# Fitting a helical minibinder to a DUF721 protein

The surface to be covered on the DUF721 domain-containing protein from Phycisphaerae bacterium runs from a hydrophobic helical stretch, across a helical region of mixed polar and nonpolar side chains, to a set of strands. The binder is an 81-residue miniprotein that meets this surface with three helices.

Target sequence: MDDNTSKIERLQNWRAWKKPNLRVDQVMNSFCRSLKKSSKQLVQVQDAWLELIPNQLSTVSMPIALRNGTVEVIVDGAPTAYQVNRLIRAGLLRELQQRCSGSLQKIKVRVE

Starting binder: MSKQTKKELKFLEKIVKEIMKEIKKYEKSSKSALYRLLPRAARNYKENAKKFKDKKLKRELKMLYLAFFQIIIEFIKKAKN

Predicted complex (target, then binder):
């Protein structure tokens, strides 16, 4: 890390911490720390989902868990489940495997 | 910083404040309500991302929403109903 860049970042974070109201900088830092503690593989899948899935479906579906190589995706209803399953048959699993570390073996769809 | 980038930064700050307000509601929210919030948050990300041109701010917006998804998932794990 560049010494000057690191000093500037620390000074900016210190200034934000001193302000009386919750600052965007402090909130962003807290969110980044929370993200670092989360499953990196699930976050990669969610990142890839946002890029790969058509907007019409990505606003009604979300990967929520990754267990034993199975990605669990929630959807808002049966029509969405049908469309996501069609994408799976068309190669969505392979697309996710190319973008994510770890072993992805299956996508399981669940209505919530 | 350009005039456009300053506008985008203020918009990002507004989004952060709105997310913080939403999170305060989650301890009272049902598991079913929380599940529906995840795709809604993804929709909000997609709509908001269109309004950003600055690459650093677009990346920060994406990181914000990825973290937001994890926070909602944690509340789902803890919710009883």
């Amino acid at each position: 890390m560049d010494d000057n860049t690191s000093k500037i970042e620390r000074l900016q974070n210190w200034r934000a911490w001193k302000k009386p109201n919750l600052r965007v900088d402090q909130v962003m830092n807290s969110f980044c720390r929370s993200l670092k503690k989360s499953s990196k593989q699930l976050v990669q899948v969610q990142d890839a989902w946002l890029e790969l899935i058509p907007n019409q479906l990505s606003t009604v579906s979300m990967p929520i868990a990754l267990r034993n190589g199975t990605v669990e995706v929630i959807v808002d209803g049966a029509p969405t489940a049908y469309q996501v399953n069609r994408l799976i048959r068309a190669g969505l699993l392979r697309e996710l495997q190319q973008r994510c570390s770890g072993s992805l073996q299956k996508i399981k769809v669940r209505v919530e | 910083m350009s005039k456009q980038t300053k506008k985008e930064l203020k918009f990002l700050e507004k989004i952060v404040k709105e997310i913080m307000k939403e999170i305060k509601k989650y301890e009272k929210s049902s598991k079913s309500a929380l599940y529906r919030l995840l795709p809604r948050a993804a929709r909000n990300y997609k709509e908001n991302a269109k309004k950003f041109k600055d690459k650093k701010l677009k990346r920060e917006l994406k990181m914000l929403y990825l973290a937001f998804f994890q926070i909602i998932i944690e509340f789902i794990k803890k919710a009883k109903n």

Every structure and change in binding described here comes from computation, not measurement.

At the start, binder helix 1 lies along target Val24, Val27 and Phe31. Helix 2 reaches from target Leu50 and Asn55 to the strand residues Met62, Ile74 and Arg110. Helix 3 spans the site, meeting target Met28, Phe31, Leu35, Gln46, Asp47 and Ile64, among others. Each trial alters the baseline, meaning the best design so far, and is compared with it.

## Helix 3 and the neighboring strands

Trial 1, E60S+K62R, is predicted to bind far worse. Binder Glu60 only grazes target Met28, and serine does little more, brushing Ile8 as well. Binder Lys62 forms salt bridges with target Asp47 and Glu51, whereas arginine concentrates on the side chain and backbone of Asp47 and gives up Glu51. The trial cannot separate the two substitutions, and neither is kept.

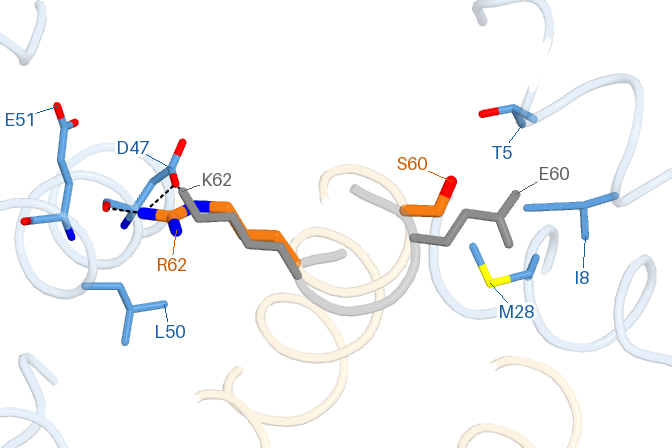
E60S+K62R is shown with old side chains in gray, new ones in orange and target residues, including Met28, Asp47 and Glu51, in blue. Each close-up shows one of several predicted models, with close polar atoms joined by dashes; the text follows the consensus of the predictions, so the two can differ.

Trial 2, E60M+Q70N, comes out ahead in the prediction. Methionine removes a charge from binder position 60 but finds no lasting partner. Asparagine, one methylene shorter than glutamine, preserves the hydrogen bond from position 70 to target Gln46 while withdrawing from Ser38 and Val43. The binder shifts, and its Phe69 leaves target Gln46. These contacts do not explain the gain, but the pair enters the baseline.

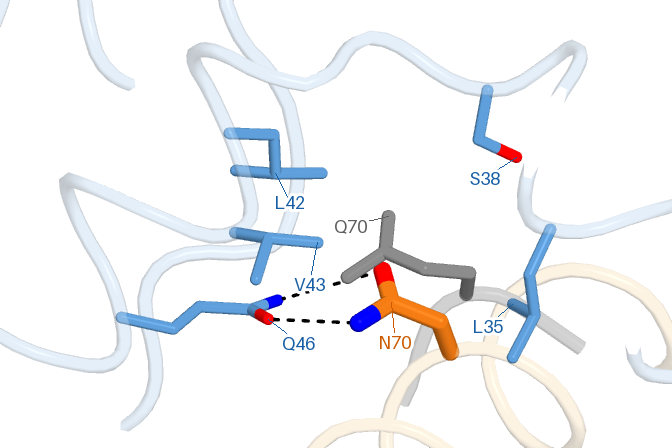
Q70N is shown among target Ser38, Val43 and Gln46.

In trial 3, L38V+I73L is predicted to weaken binding. On helix 2, Val38 retains the leucine's contact with target Met62 and adds Ile74. On helix 3, either side chain at position 73 rests against target Ile64. The pose moves, bringing binder Ala67 to target Leu35. Altered branching may suit the strands less well despite the added contacts, and the baseline stands.

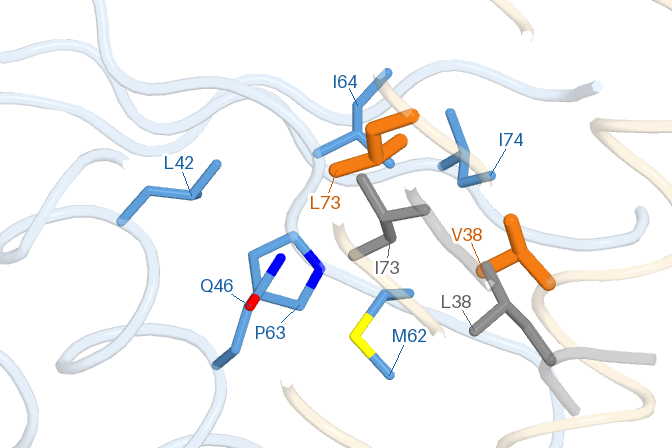
L38V+I73L appears beside target Met62, Ile64 and Ile74.

With K46E+L66D, trial 4 falls far behind in the prediction. In the baseline, binder Lys46 hydrogen-bonds to target Asn55 and the backbone of Leu50, while binder Leu66 lies against target Gln46 and Asp47. The variant cannot be placed reliably and is dropped. Either substitution could be responsible: glutamate cannot donate hydrogen bonds as lysine does, and aspartate would put a negative charge beside Asp47.

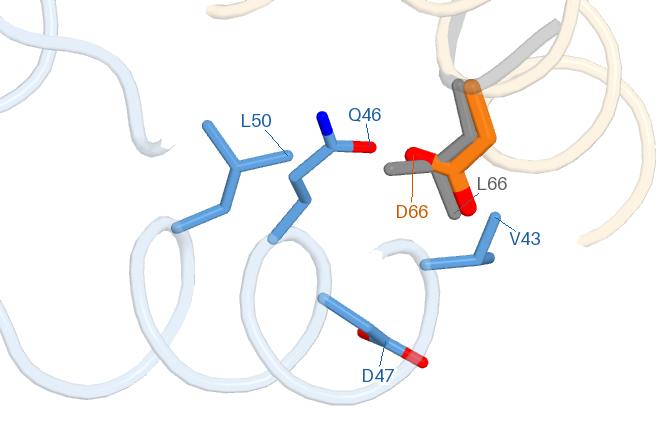
L66D, superimposed on the baseline pose, is shown with target Gln46, Asp47 and Leu50.

## Along the target helices from Val24 to Asp47

Trial 5, E13S, leaves predicted binding about the same. Binder Glu13, on helix 1, has no persistent target contact in this baseline, and serine only skims target Val24. The pose shifts and binder Ala67 meets target Leu35, to no evident benefit. The charge at position 13 seems dispensable, but the baseline keeps glutamate.

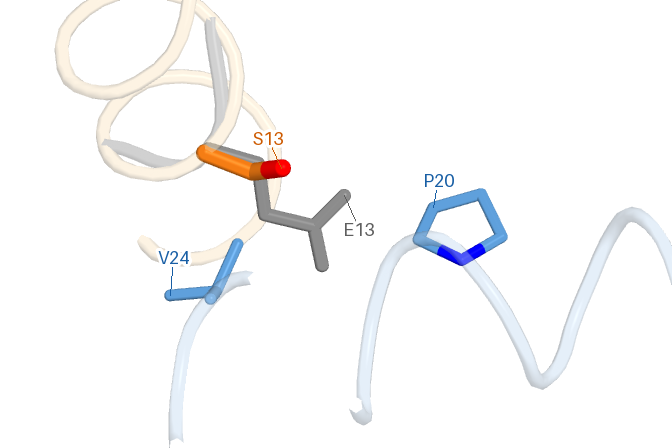
E13S is shown near target Pro20 and Val24, with the old binder superimposed on the new pose.

In trial 6, E13D comes out level in the prediction. The shorter acid does settle against target Val24, and in the shifted pose binder Met1 meets target Trp17 and binder Ala67 meets target Leu35. Extra contacts need not improve a design, and the substitution is not kept.

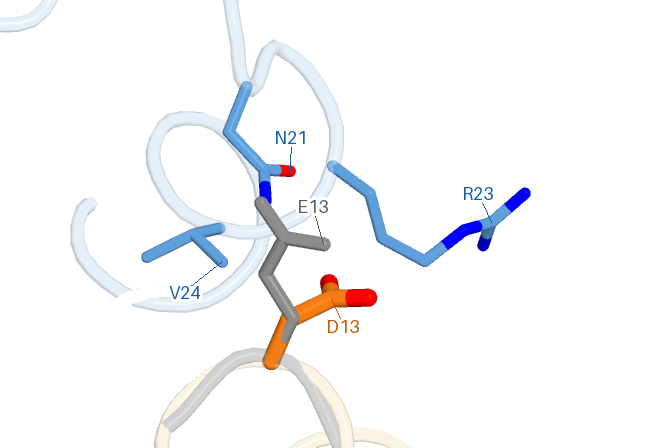
E13D appears with target Asn21, Arg23 and Val24, with the old binder overlaid on the new pose.

Trial 7, L66Y+N70M, is predicted to weaken binding greatly. No dependable pose emerges, so only the old contacts offer guidance. Tyrosine may be too bulky for the place binder Leu66 occupies against target Gln46 and Asp47, and methionine cannot reproduce the hydrogen bond from binder Asn70 to Gln46. Both are discarded.

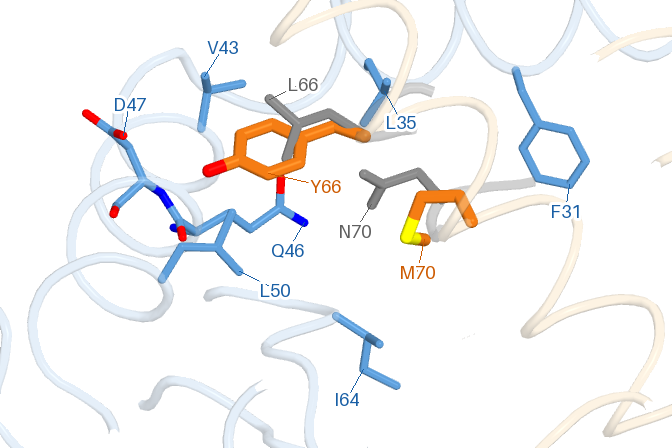
L66Y+N70M is drawn with target Leu35, Val43, Gln46 and Asp47.

M60L, in trial 8, is predicted to bind about as well as the baseline. Binder Leu60 rests on target Met28, where methionine has no stable contact, and binder Ala67 gains target Leu35. Position 60 appears to accept either hydrophobic residue, and methionine stays.

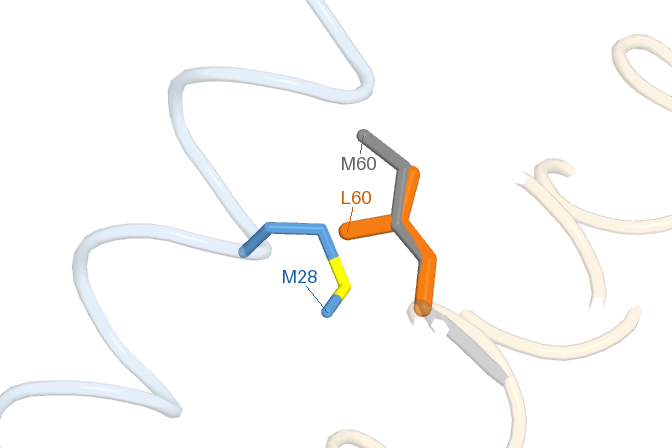
M60L is shown beside target Met28, with the old binder superimposed on the new pose.

Trial 9 combines V16L+L66R and comes out far behind in the prediction. Binder Val16 has no lasting contact in this baseline, and the variant's placement is too uncertain to assign new ones. Arginine at binder position 66 might seem a natural partner for target Asp47, but it replaces leucine's compact nonpolar surface. That loss is a plausible cause, though V16L is not excluded. Neither is retained.

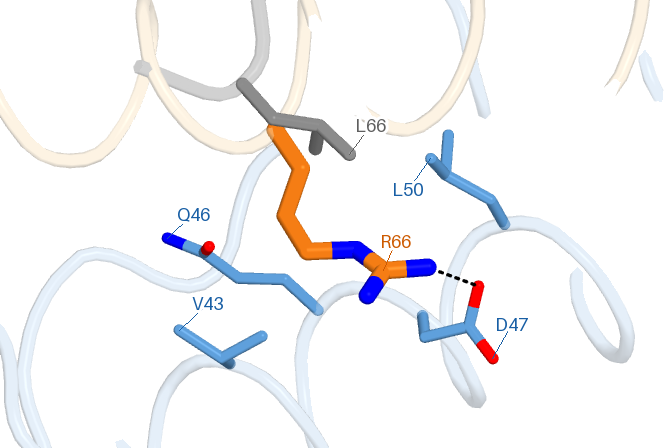
L66R is shown with target Val43, Gln46, Asp47 and Leu50.

In trial 10, M60L+N70F is predicted to bind far worse. The variant has no trustworthy pose and is set aside. Because M60L alone makes little difference to the same baseline, N70F is the likely cause. Phenylalanine cannot make asparagine's hydrogen bond to target Gln46, and its ring may crowd the site.

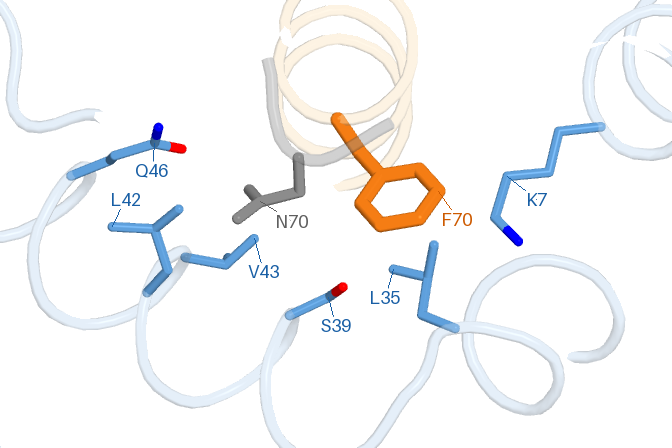
N70F appears among target Leu35, Leu42, Val43 and Gln46.

Trial 11, L64E, is predicted to weaken binding sharply. Binder Leu64 has no consistent target contact in this baseline, and the variant cannot be positioned with confidence, so contacts give no direct explanation. In the starting design, however, this leucine meets target Met28 and Phe31. A charge may be unwelcome near that hydrophobic patch or may disturb the binder's own core. Leucine stays.

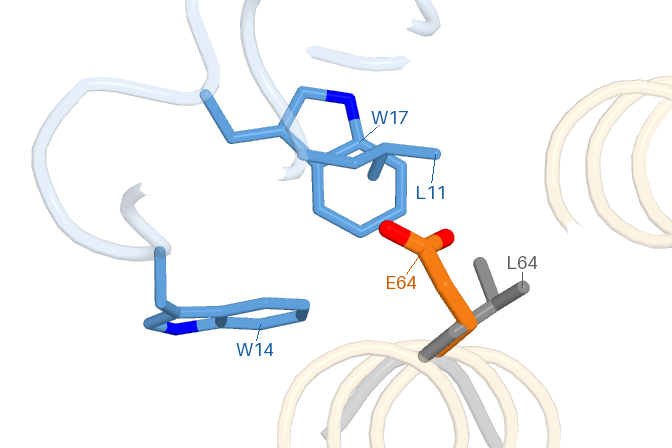
L64E, overlaid on the baseline pose, is shown with target Leu11, Trp14 and Trp17.

With I23E+E74P, trial 12 lands far behind in the prediction. Binder Ile23 lies against target Phe31, a contact that glutamate loses. Binder position 74 has no regular partner before or after, but proline there could distort helix 3. Either effect might outweigh the contact that binder Ala67 gains with target Leu35 as the pose moves. The baseline is unchanged.

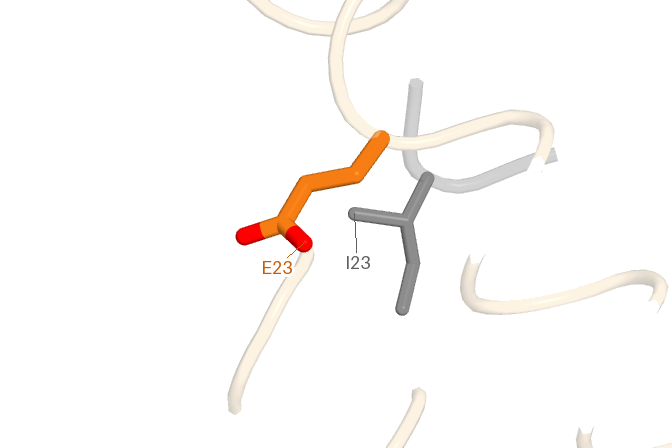
I23E is shown with the old binder superimposed on the new pose and no target residue near enough to draw.

Trial 13, R59K, is predicted to strengthen binding. Neither arginine nor lysine at this helix 3 position holds a contact with the target, but the pose shifts and binder Met63 and Ala67 both gain target Leu35. The benefit is presumably indirect. The Ala67 contact alone is an unlikely explanation, since it also appears in variants that bring no gain. Lys59 joins the baseline.

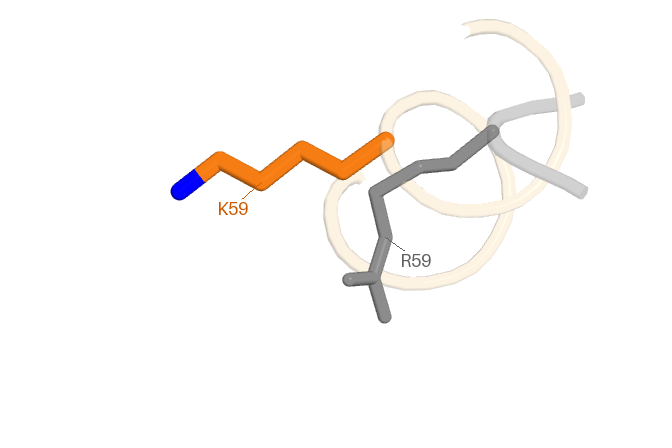
R59K is shown with no target residue close enough to draw.

## The strand surface and the patch around Phe31

In trial 14, V16I+P39L is predicted to bind better. Binder Val16 now touches target Val27 and Met28, and isoleucine does the same. On helix 2, Pro39 only grazes target Thr59 and Val60, whereas leucine spreads across Val60, Ser61, Ile74 and Asp76. Binder Tyr35 also gains a hydrogen bond to target Arg110, while binder Met20, Lys46 and Phe69 lose packing against target Val27, Asn55 and Leu50, respectively. Fuller coverage of the strands is a reasonable explanation, although neither substitution is tested alone. Both are carried forward.

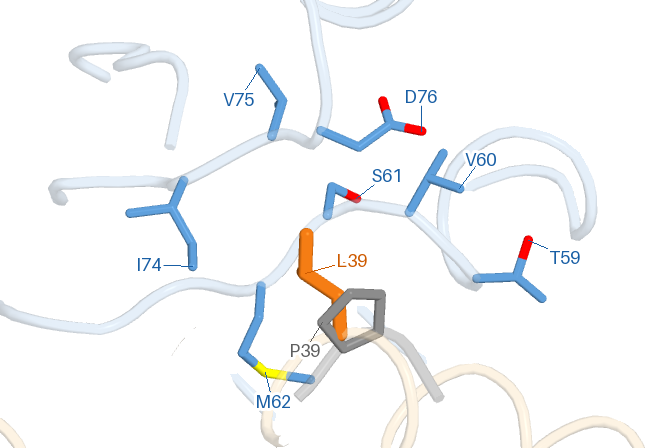
P39L is shown against target Val60, Ser61, Ile74 and Asp76.

Trial 15, L9V, makes no appreciable difference to predicted binding. Binder Leu9 rests against target Val24, which the shorter valine hardly reaches. This outer contact of helix 1 seems to contribute little, and the baseline retains leucine.

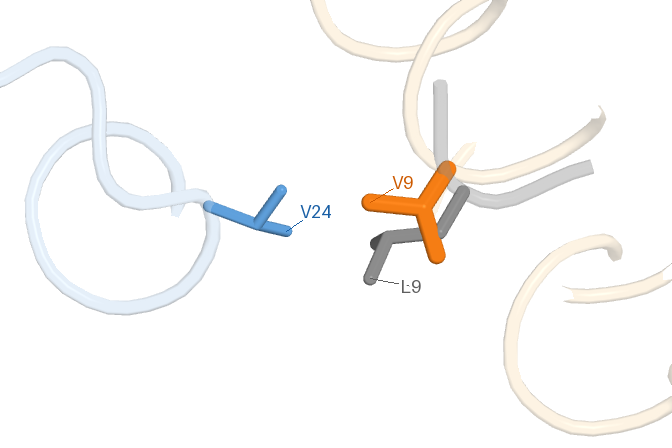
L9V appears beside target Val24.

L39S+A67N, in trial 16, comes out far behind in the prediction. Binder Ser39 trades leucine's broad contact with the strands for a hydrogen bond to the backbone of target Thr59. Binder Asn67 keeps alanine's contact with target Phe31 but loses Leu35. As the pose shifts, binder Leu66 gains target Val43, but binder Ile16 loses target Met28, and binder Ile19 and Ile23 lose target Phe31. Polar groups probably compensate poorly for the lost nonpolar packing, though each substitution's share is unknown. Neither is kept.

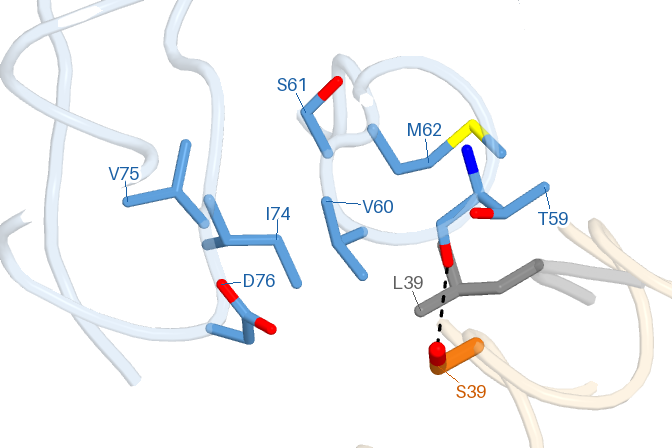
L39S is drawn with target Thr59, Val60, Ser61 and Ile74.

Trial 17, I19V, is predicted to bind about equally well. Valine at binder position 19 still reaches target Phe31, which suggests that a slightly smaller hydrophobic residue suffices. Elsewhere, binder Lys46 loses its packing against target Leu50. Isoleucine remains in the baseline.

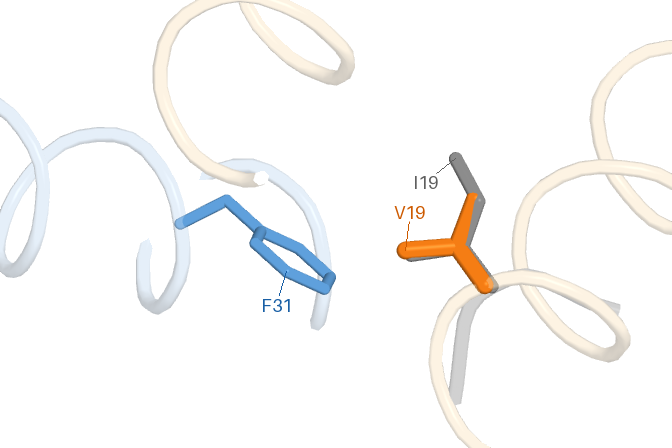
I19V is shown next to target Phe31.

## Helix 3 between target Met28 and Asp47

In trial 18, K62R+M63I comes out even in the prediction. Binder Arg62 preserves lysine's salt bridge to target Asp47, hydrogen-bonds to its backbone and touches Leu50, which binder Phe69 also regains. Binder Ile63 keeps methionine's contact with target Met28 but not Cys32. The pair is not adopted. Arginine is evidently tolerated here, which casts some suspicion on E60S in trial 1, although the baseline and the accompanying substitution both differ.

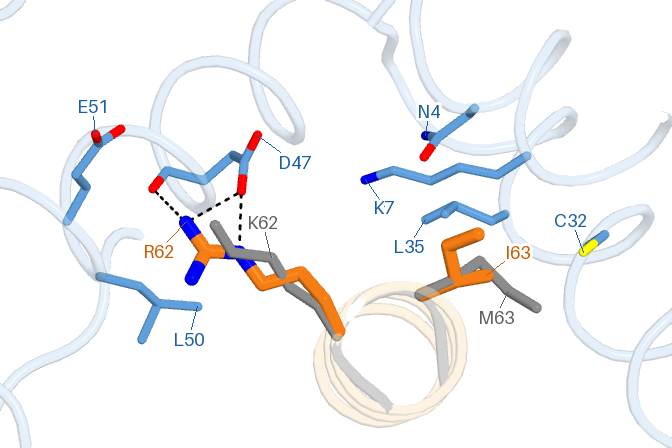
K62R+M63I appears with target Cys32, Asp47 and Leu50, with the old binder overlaid on the new pose.

## The interface as a whole

The best design is the one from trial 14. It carries V16I+P39L+R59K+E60M+Q70N and is predicted to bind far better than the start, with a confidently modelled interface.

Final binder: MSKQTKKELKFLEKIIKEIMKEIKKYEKSSKSALYRLLLRAARNYKENAKKFKDKKLKKMLKMLYLAFFNIIIEFIKKAKN

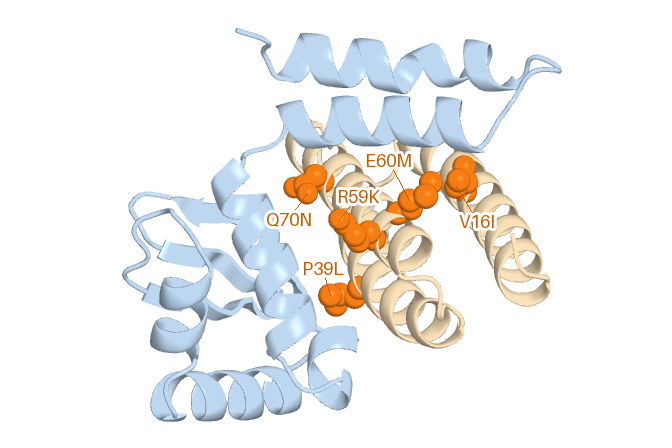
The final complex is shown with the target in pale blue, the binder in pale orange and the side chains that differ from the start as orange spheres.

The predictions favor hydrophobic cover for target Val27, Met28, Phe31 and Leu35, supplied by binder Ile16, Ile19, Ile23, Met63, Leu64, Ala67 and Ile71, with methionine or leucine at position 60. Over the strands, the favored design uses binder Leu38, Leu39, Phe69 and Ile73, while Tyr35 hydrogen-bonds to target Arg110. Between these patches it keeps binder Leu66 among specific polar partners: a small amide at 70 for target Gln46, a donor such as lysine at 46 for target Asn55 and the Leu50 backbone, and a positive charge at 62 for target Asp47. Lysine is favored over arginine at binder position 59, while positions 9, 13 and 19 tolerate the smaller residues tried.

The predictions argue against a charge such as glutamate at binder position 64 and a large hydrophobic residue at 70. Less certainly, because the evidence comes from paired substitutions, they also disfavor charged or aromatic residues at 66, an acid at 46, polar residues at 23, 39 and 67, and proline within helix 3.